Engineer: The target is the KH-like domain of the GTPase Der from Helicobacter pylori.

Its sequence is: KRIPTSLLNSVINQATQKHPLPSDGGKLVKVYYATQFATKPPQISLIMNRPKALHFSYKRYLINTLRKEFNFLGTPLILNAKDKK

The starting minibinder is: SEEIKDKVFAIVLKLIHKKVDEIAEEGLEVSLDEQKKITKELIKIAEKEHGVKDIFTDKEKKFLLNIMKNMLEDN

Modelled complex:
């Protein structure tokens, strides 16, 4: 299943506004945008300024949000973080 | 169609990312007005490549501009 890219980004943006990412050593942690690059299983990359600051608990929050919004319940969903470089 | 719109949106994201890298590499300062102009230009380029015109809402255009703004702020 492929999520429209604009809708994916809208949901990610809303999720991060509702529950901001924790700062990393006093520095702001941002998700710039998200892309889905695979469907079997669904794989989504988050482009971030500090990908190593995406800790497991926040990653699960985003996965749970995406599963609810896009009806992936019962489907493996892989979420990865990448640096913008 | 939704399929074409999705492809064009993804291409605009890649074009924005590439443009930000170019700006940072060249050490350029880019005003908000210039960022708006660049974002509009990148949208038009991606639309032209797919034979479409004016396919994004104002909300989607604003979102794309905010991505460019956020990436440039971190340089």
């Amino acid at each position: 299943k492929r999520i429209p890219t604009s809708l994916l980004n809208s949901v990610i943006n809303q999720a991060t506004q509702k529950h901001p990412l924790p700062s990393d050593g006093g520095k702001l942690v941002k998700v710039y945008y998200a892309t889905q690059f695979a469907t079997k299983p669904p794989q989504i990359s988050l482009i971030m300024n500090r990908p190593k600051a995406l800790h497991f608990s926040y990653k699960r929050y985003l996965i749970n949000t995406l599963r609810k919004e896009f009806n992936f319940l019962g489907t493996p969903l892989i979420l990865n973080a990448k640096d913008k470089k | 169609s939704e399929e074409i719109k999705d492809k064009v949106f993804a291409i605009v994201l890649k074009l924005i990312h590439k443009k930000v890298d170019e700006i940072a590499e060249e050490g350029l300062e880019v005003s908000l007005d210039e960022q708006k102009k660049i974002t509009k230009e990148l949208i038009k380029i991606a639309e032209k490549e797919h034979g479409v015109k004016d396919i994004f809402t104002d909300k989607e255009k604003k979102f794309l501009l905010n991505i460019m703004k956020n990436m440039l702020e971190d340089n």

Analyst: The structures and the effect of each mutation are computed predictions, not measurements.

Engineer: If the binder carried p.Met71Leu, in helix 3, would its predicted binding get stronger?

Analyst: No, it is predicted to weaken, so Met71 stays. Methionine rests against the target's Tyr32 and Lys84, and leucine touches the same pair, so the contacts don't explain the loss. A flexible, unbranched side chain may simply fit better there.

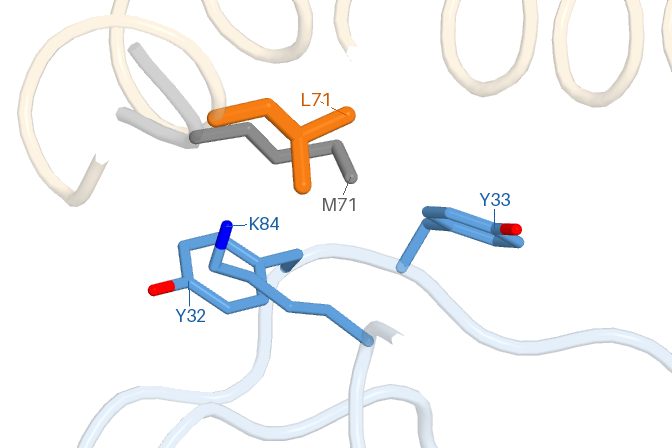
The p.Met71Leu site, with the old side chain in gray, the new one in orange, and target residues Tyr32, Tyr33 and Lys84 in blue. Each close-up shows one of several predicted models, with close polar atoms joined by dashes; the description keeps to bonds found in a majority of the models.

Engineer: Could p.Leu13Lys, in helix 1, boost the modelled affinity?

Analyst: No, modelled binding falls sharply, and Leu13 is kept. Leucine lies against the target's Tyr33, whereas the lysine variant cannot be placed with confidence. Putting a charge where a hydrophobic side chain covers an aromatic ring is probably costly.

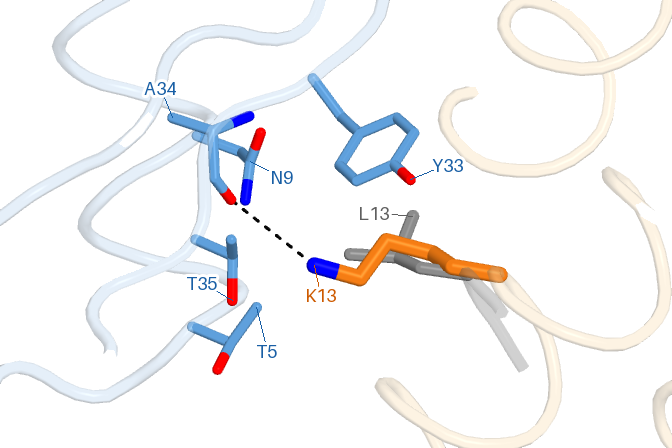
Mutation p.Leu13Lys beside target residues Thr5, Asn9, Tyr33, Ala34 and Thr35.

Engineer: Does p.Asp6Asn, also in helix 1, improve predicted binding?

Analyst: No, it is predicted to bind worse, so Asp6 stays. Aspartate touches the target's Pro4 and Thr5 and hydrogen bonds to both the backbone and side chain of Thr5. Asparagine keeps the Pro4 contact but bonds to the target's Ser6 instead. A carboxylate, with both oxygens able to accept hydrogen bonds, seems better suited to holding Thr5.

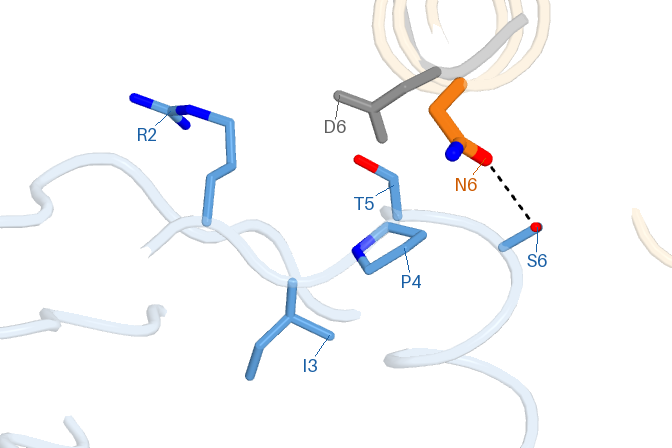
Mutation p.Asp6Asn with the target stretch from Arg2 to Ser6.

Engineer: With p.Phe9Met in the same helix, would computed binding get stronger?

Analyst: No, computed binding weakens, and Phe9 remains. Its ring sits against the target's Thr5 and Ser6. The methionine variant has no reliable placement to compare, but a broad, rigid ring may cover that helical surface better than a flexible chain.

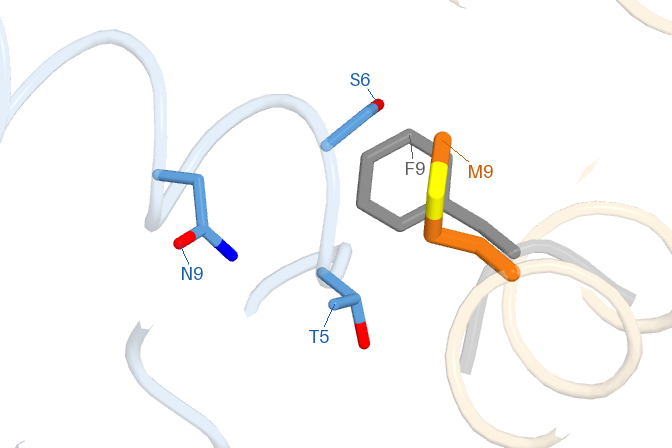
Mutation p.Phe9Met near target residues Thr5, Ser6 and Asn9.

Engineer: Could p.Asp74Ser, at the end of helix 3, raise the predicted affinity?

Analyst: No, it is expected to reduce binding, so Asp74 stays. Aspartate nestles against the target's Lys30 and Tyr32, forming a salt bridge with the first and a hydrogen bond with the second. How the variant docks is uncertain, but serine is shorter and neutral and cannot supply that salt bridge.

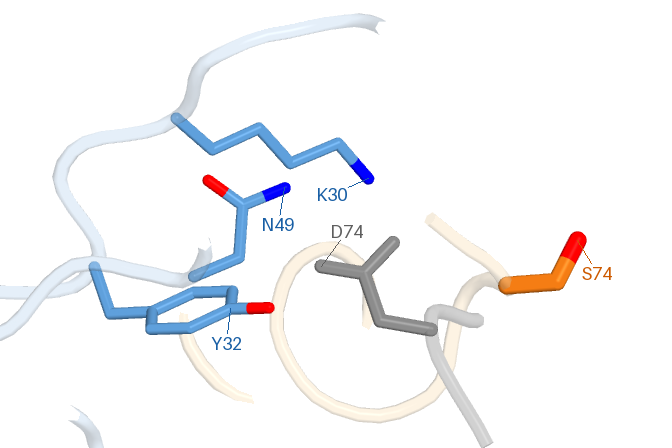
Mutation p.Asp74Ser with target residues Lys30, Tyr32 and Asn49.

Engineer: Does p.Ile67Glu/p.Glu73Pro, both in helix 3, make for better modelled binding?

Analyst: No, modelled binding is far worse, and neither is kept. Ile67 contacts the target's Tyr33, and Glu73 forms a salt bridge with the target's Lys30. The variant has no dependable arrangement on the target. Glutamate brings charge to a hydrophobic contact, while proline removes a charge pair and can distort a helix. Either or both could be responsible.

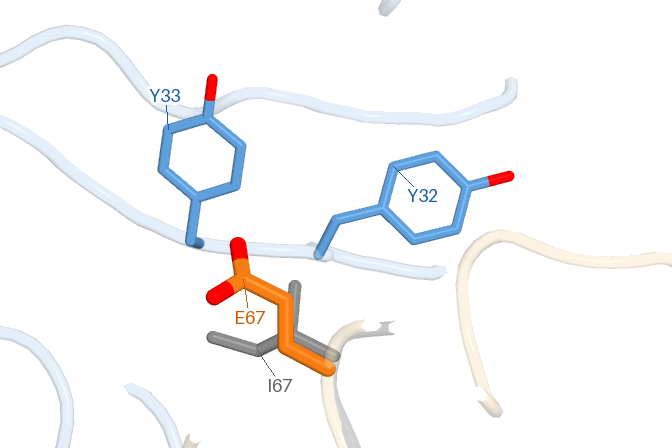
Mutation p.Ile67Glu near target residues Tyr32 and Tyr33, with the variant laid onto the earlier design's pose.

Engineer: If the binder carried p.Phe9Leu/p.Asp74Glu, in helices 1 and 3, would predicted binding strengthen?

Analyst: No, it is predicted to weaken greatly, so both are dropped. The new contacts are too uncertain to read. Leucine removes the ring that meets the target's Thr5 and Ser6. Glutamate keeps the negative charge but adds a carbon, which might spoil the fit to the target's Lys30 and Tyr32. This trial cannot separate the two effects.

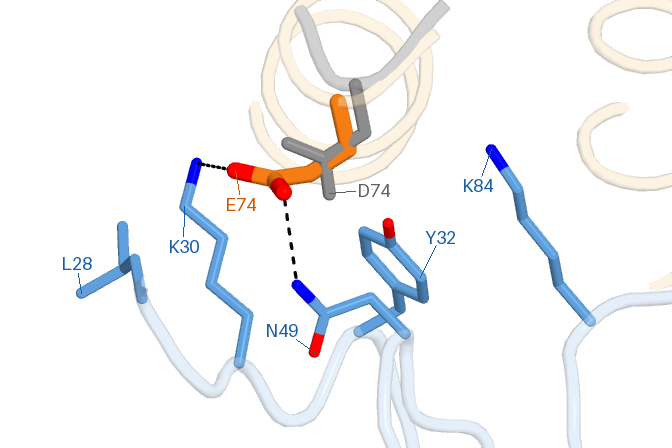
Mutation p.Asp74Glu among target residues Leu28, Lys30, Tyr32, Asn49 and Lys84.

Engineer: Could p.Asp74Val alone boost the computed affinity?

Analyst: No, computed binding drops steeply, and aspartate stays. The variant finds no convincing position. Valine's side chain can form neither the salt bridge to the target's Lys30 nor the hydrogen bond to its Tyr32. Being nonpolar and branched next to the backbone may be why it fares worse than serine.

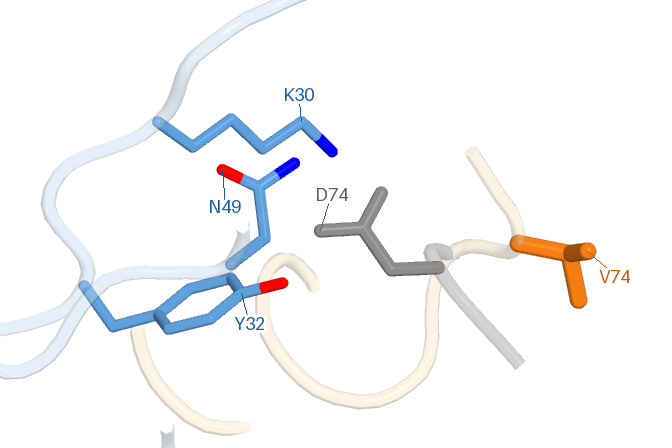
Mutation p.Asp74Val beside target residues Lys30, Tyr32 and Asn49.

Engineer: Does p.Phe63Met, in helix 3, improve predicted binding?

Analyst: Yes, predicted binding goes up a great deal, and this variant becomes the template, the design that further mutations build on. Phenylalanine lies against the target's Asn9 and Asn13, while methionine lies against Asn9 and Ser10. Elsewhere, the binder's Glu60 now touches and hydrogen bonds to the target's Ser6, and the binder's Met71 reaches the target's Tyr33. The slimmer side chain may let helix 3 settle more closely along its length.

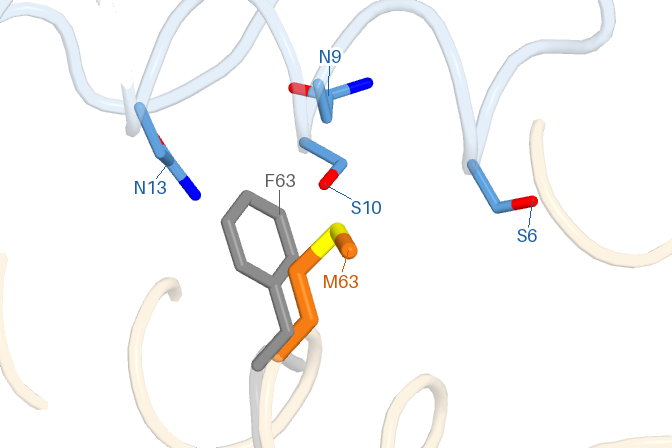
Mutation p.Phe63Met with target residues Ser6, Asn9, Ser10 and Asn13.

Engineer: If that template carried p.Glu60Arg, in helix 3, would modelled binding get stronger?

Analyst: No, modelled binding weakens, so Glu60 stays. Both side chains touch and hydrogen bond to the target's Ser6, and the binder's Asp6 even gains contact with the target's Thr5. The contacts don't account for the result, though reversing the charge may be unfavorable against such a lysine-rich target.

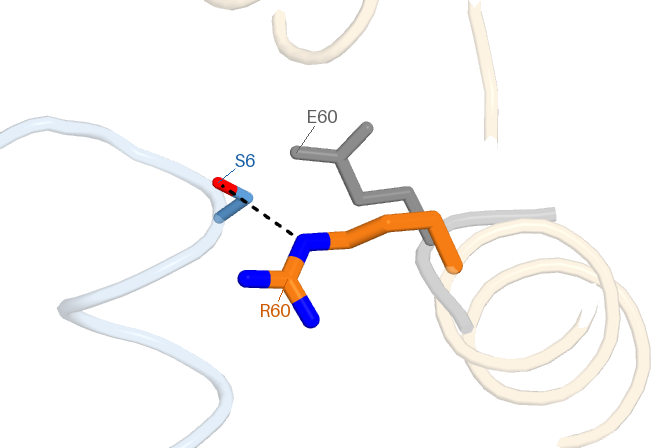
Mutation p.Glu60Arg next to the target's Ser6.

Engineer: Could p.Asp21Met, in helix 1, raise the expected affinity?

Analyst: Yes, it is expected to boost binding, and it joins the template. Aspartate only grazes the target's Lys84, whereas methionine lies along both Lys84 and Lys85 in the terminal loop. A backbone hydrogen bond also appears between the binder's Met71 and the target's Lys84. Lysine has a long hydrocarbon stem beneath its charge, which plausibly suits a long nonpolar partner.

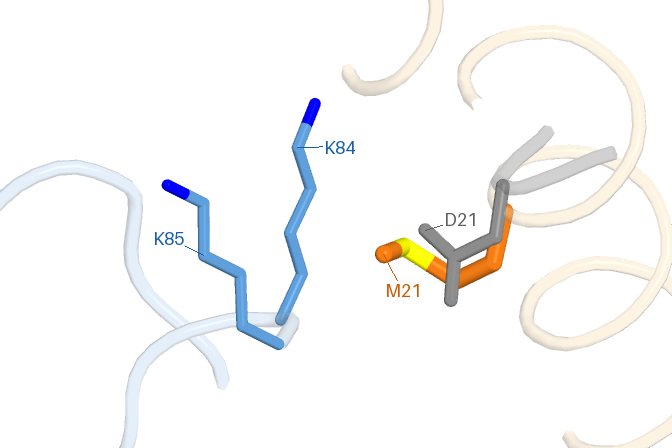
Mutation p.Asp21Met with target residues Lys84 and Lys85.

Engineer: Does p.Met21Phe/p.Asp74Leu give better computed binding?

Analyst: No, computed binding is much worse, and the template stands. Phenylalanine merely brushes the target's Lys85, giving up methionine's hold on Lys84 and Lys85. Leu74 touches the target's Leu28, Lys30 and Tyr32 and makes backbone hydrogen bonds with Tyr32 and Lys84. However, the salt bridges from the binder's Asp74 and Glu73 to Lys30 both vanish. The new contacts apparently fail to compensate, though neither mutation can be blamed alone.

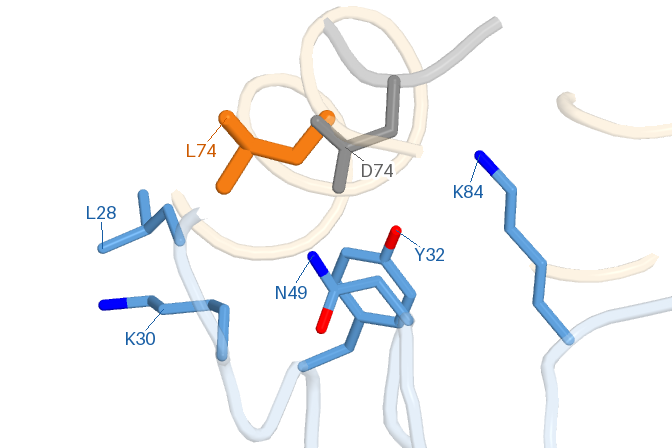
Mutation p.Asp74Leu among target residues Leu28, Lys30, Tyr32, Asn49 and Lys84.

Engineer: With p.Ala10Thr/p.Glu73Ala, in helices 1 and 3, would predicted binding get stronger?

Analyst: Yes, it is predicted to strengthen, and both enter the template. Ala10 hardly reaches the target's Thr5, but threonine brings a hydroxyl and hydrogen bonds to it. Ala73 gives up the salt bridge and only skims the target's Lys30, while the binder's Met63 loses contact with the target's Asn9. The new hydrogen bond is a plausible source of the gain, but neither mutation is tested alone.

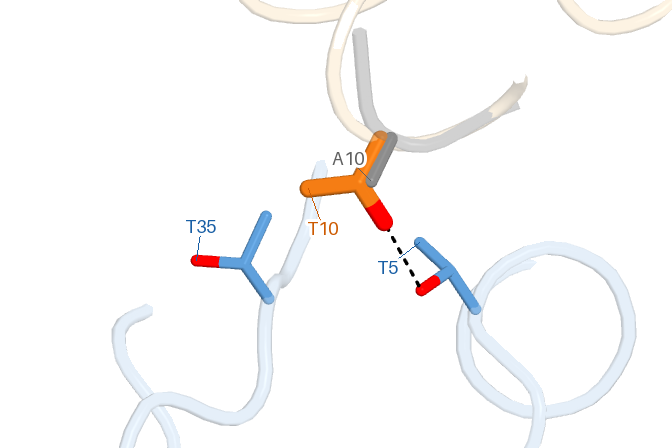
Mutation p.Ala10Thr near target residues Thr5 and Thr35.

Engineer: Could p.Lys5Arg/p.Lys7Ala, early in helix 1, boost the modelled affinity?

Analyst: No, modelled binding stays about level, so neither is adopted. Neither lysine has a steady contact with the target. Arg5 just brushes the target's Ser6, and Ala7 finds no lasting partner. The binder's Met63 regains the target's Asn9, without evident benefit.

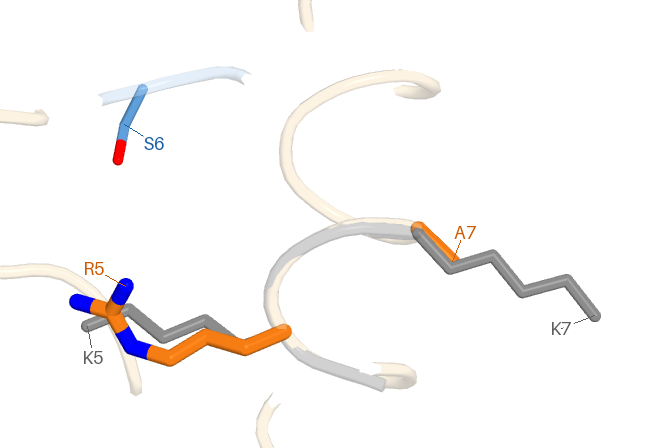
Mutations p.Lys5Arg/p.Lys7Ala with the target's Ser6.

Engineer: Does p.Asn70Asp/p.Asp74Asn, in helix 3, improve predicted binding?

Analyst: No, it is predicted to bind far worse, and both are discarded. In the template, Asn70 only grazes the target's Lys30 and Tyr32; aspartate there hydrogen bonds to the target's Tyr33 and Thr35. Asn74 loses the hold on Lys30 and Tyr32 and ends up faintly touching the target's Arg2, Pro4 and Thr5. The binder's Asn75 also loses a hydrogen bond to the target's Lys84. Such different partners suggest that moving the charge one helical turn shifts the whole binder.

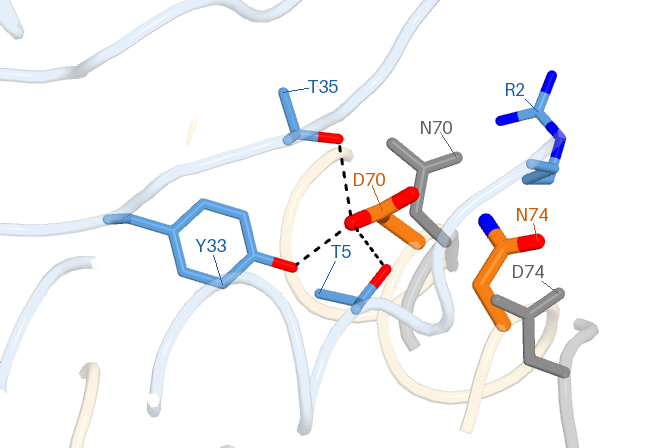
Mutations p.Asn70Asp/p.Asp74Asn with target residues Arg2, Thr5, Tyr33 and Thr35, the old binder laid onto the new pose.

Engineer: If the binder carried p.Ile11Leu/p.Lys59Ala, in helices 1 and 3, would computed binding strengthen?

Analyst: No, computed binding stays about the same, and the template is unchanged. Position 11 makes no steady target contact with either side chain. Lys59 lightly touches the target's Ser10, which alanine no longer does, and the binder's Met63 again picks up the target's Asn9. Both mutated positions seem peripheral.

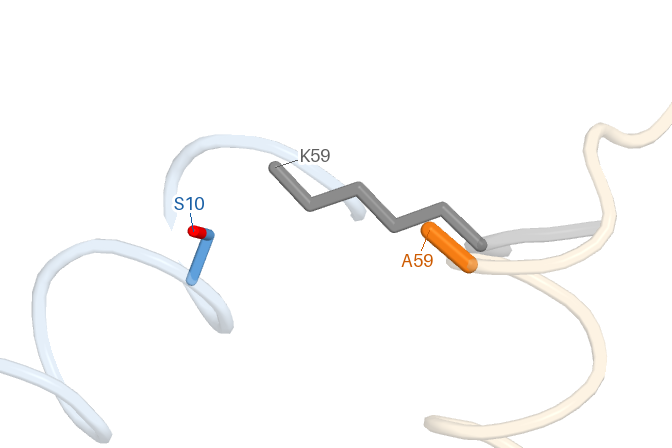
Mutation p.Lys59Ala near the target's Ser10.

Engineer: Could p.Ile16Val, in helix 1, raise the predicted affinity?

Analyst: No, predicted binding holds roughly level, so Ile16 stays. Neither side chain engages the target consistently, which probably explains why trimming a carbon matters little. The contact between the binder's Met63 and the target's Asn9 returns here too.

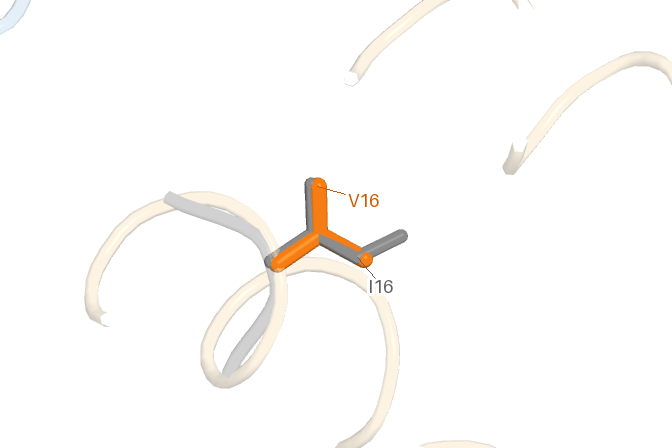
Mutation p.Ile16Val, with no target residue close enough to be drawn.

Engineer: Which design comes out best overall?

Analyst: The one carrying p.Ala10Thr/p.Asp21Met/p.Phe63Met/p.Glu73Ala. It is predicted to bind far better than the start, and its interface is modelled with confidence.

Its sequence is: SEEIKDKVFTIVLKLIHKKVMEIAEEGLEVSLDEQKKITKELIKIAEKEHGVKDIFTDKEKKMLLNIMKNMLADN

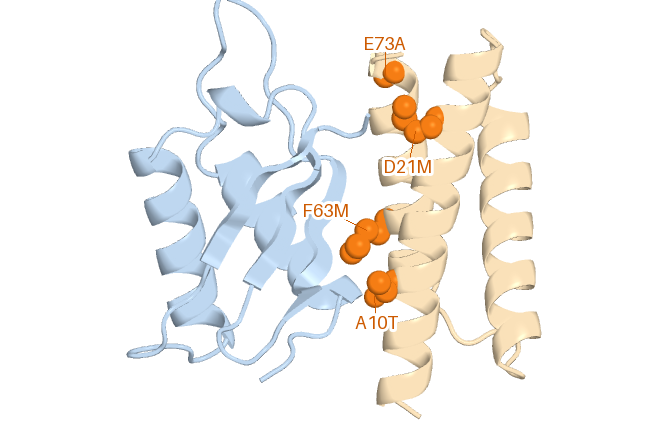
The whole final complex, with the target in pale blue, the binder in pale orange, and the side chains that differ from the start as orange spheres.

Engineer: What does this target want from a binder?

Analyst: The predictions favor hydrophobic cover for the target's strand residues Tyr32 and Tyr33, supplied by the binder's Leu13, Ile67 and Met71. The binder's His17 adds hydrogen bonds to the target's Tyr33 and Lys84 backbone, and its Asn75 also bonds to Lys84, though neither position is varied. At binder position 21, methionine is favored over aspartate against the target's terminal lysines.

Along the target's helix, the favored binder has Asp6 and Thr10 hydrogen bonding to the target's Thr5, an aromatic ring at position 9, glutamate at 60 facing the target's Ser6, and a flexible methionine at 63 against its Ser10. At the far end of helix 3, the predictions favor a short acidic side chain, Asp74, to engage the target's Lys30 and Tyr32. Every variant replacing it fares worse, whether alone or paired.

In the binder, they argue against lysine at 13, arginine at 60, asparagine at 6, methionine at 9, leucine at 71 and phenylalanine at 63. Glutamate at 67, proline at 73 and phenylalanine at 21 are suspect, but appear only in pairs. The Glu73 salt bridge seems dispensable, at least alongside Thr10, and the mutations tried at 5, 7, 11, 16 and 59 make little predicted difference.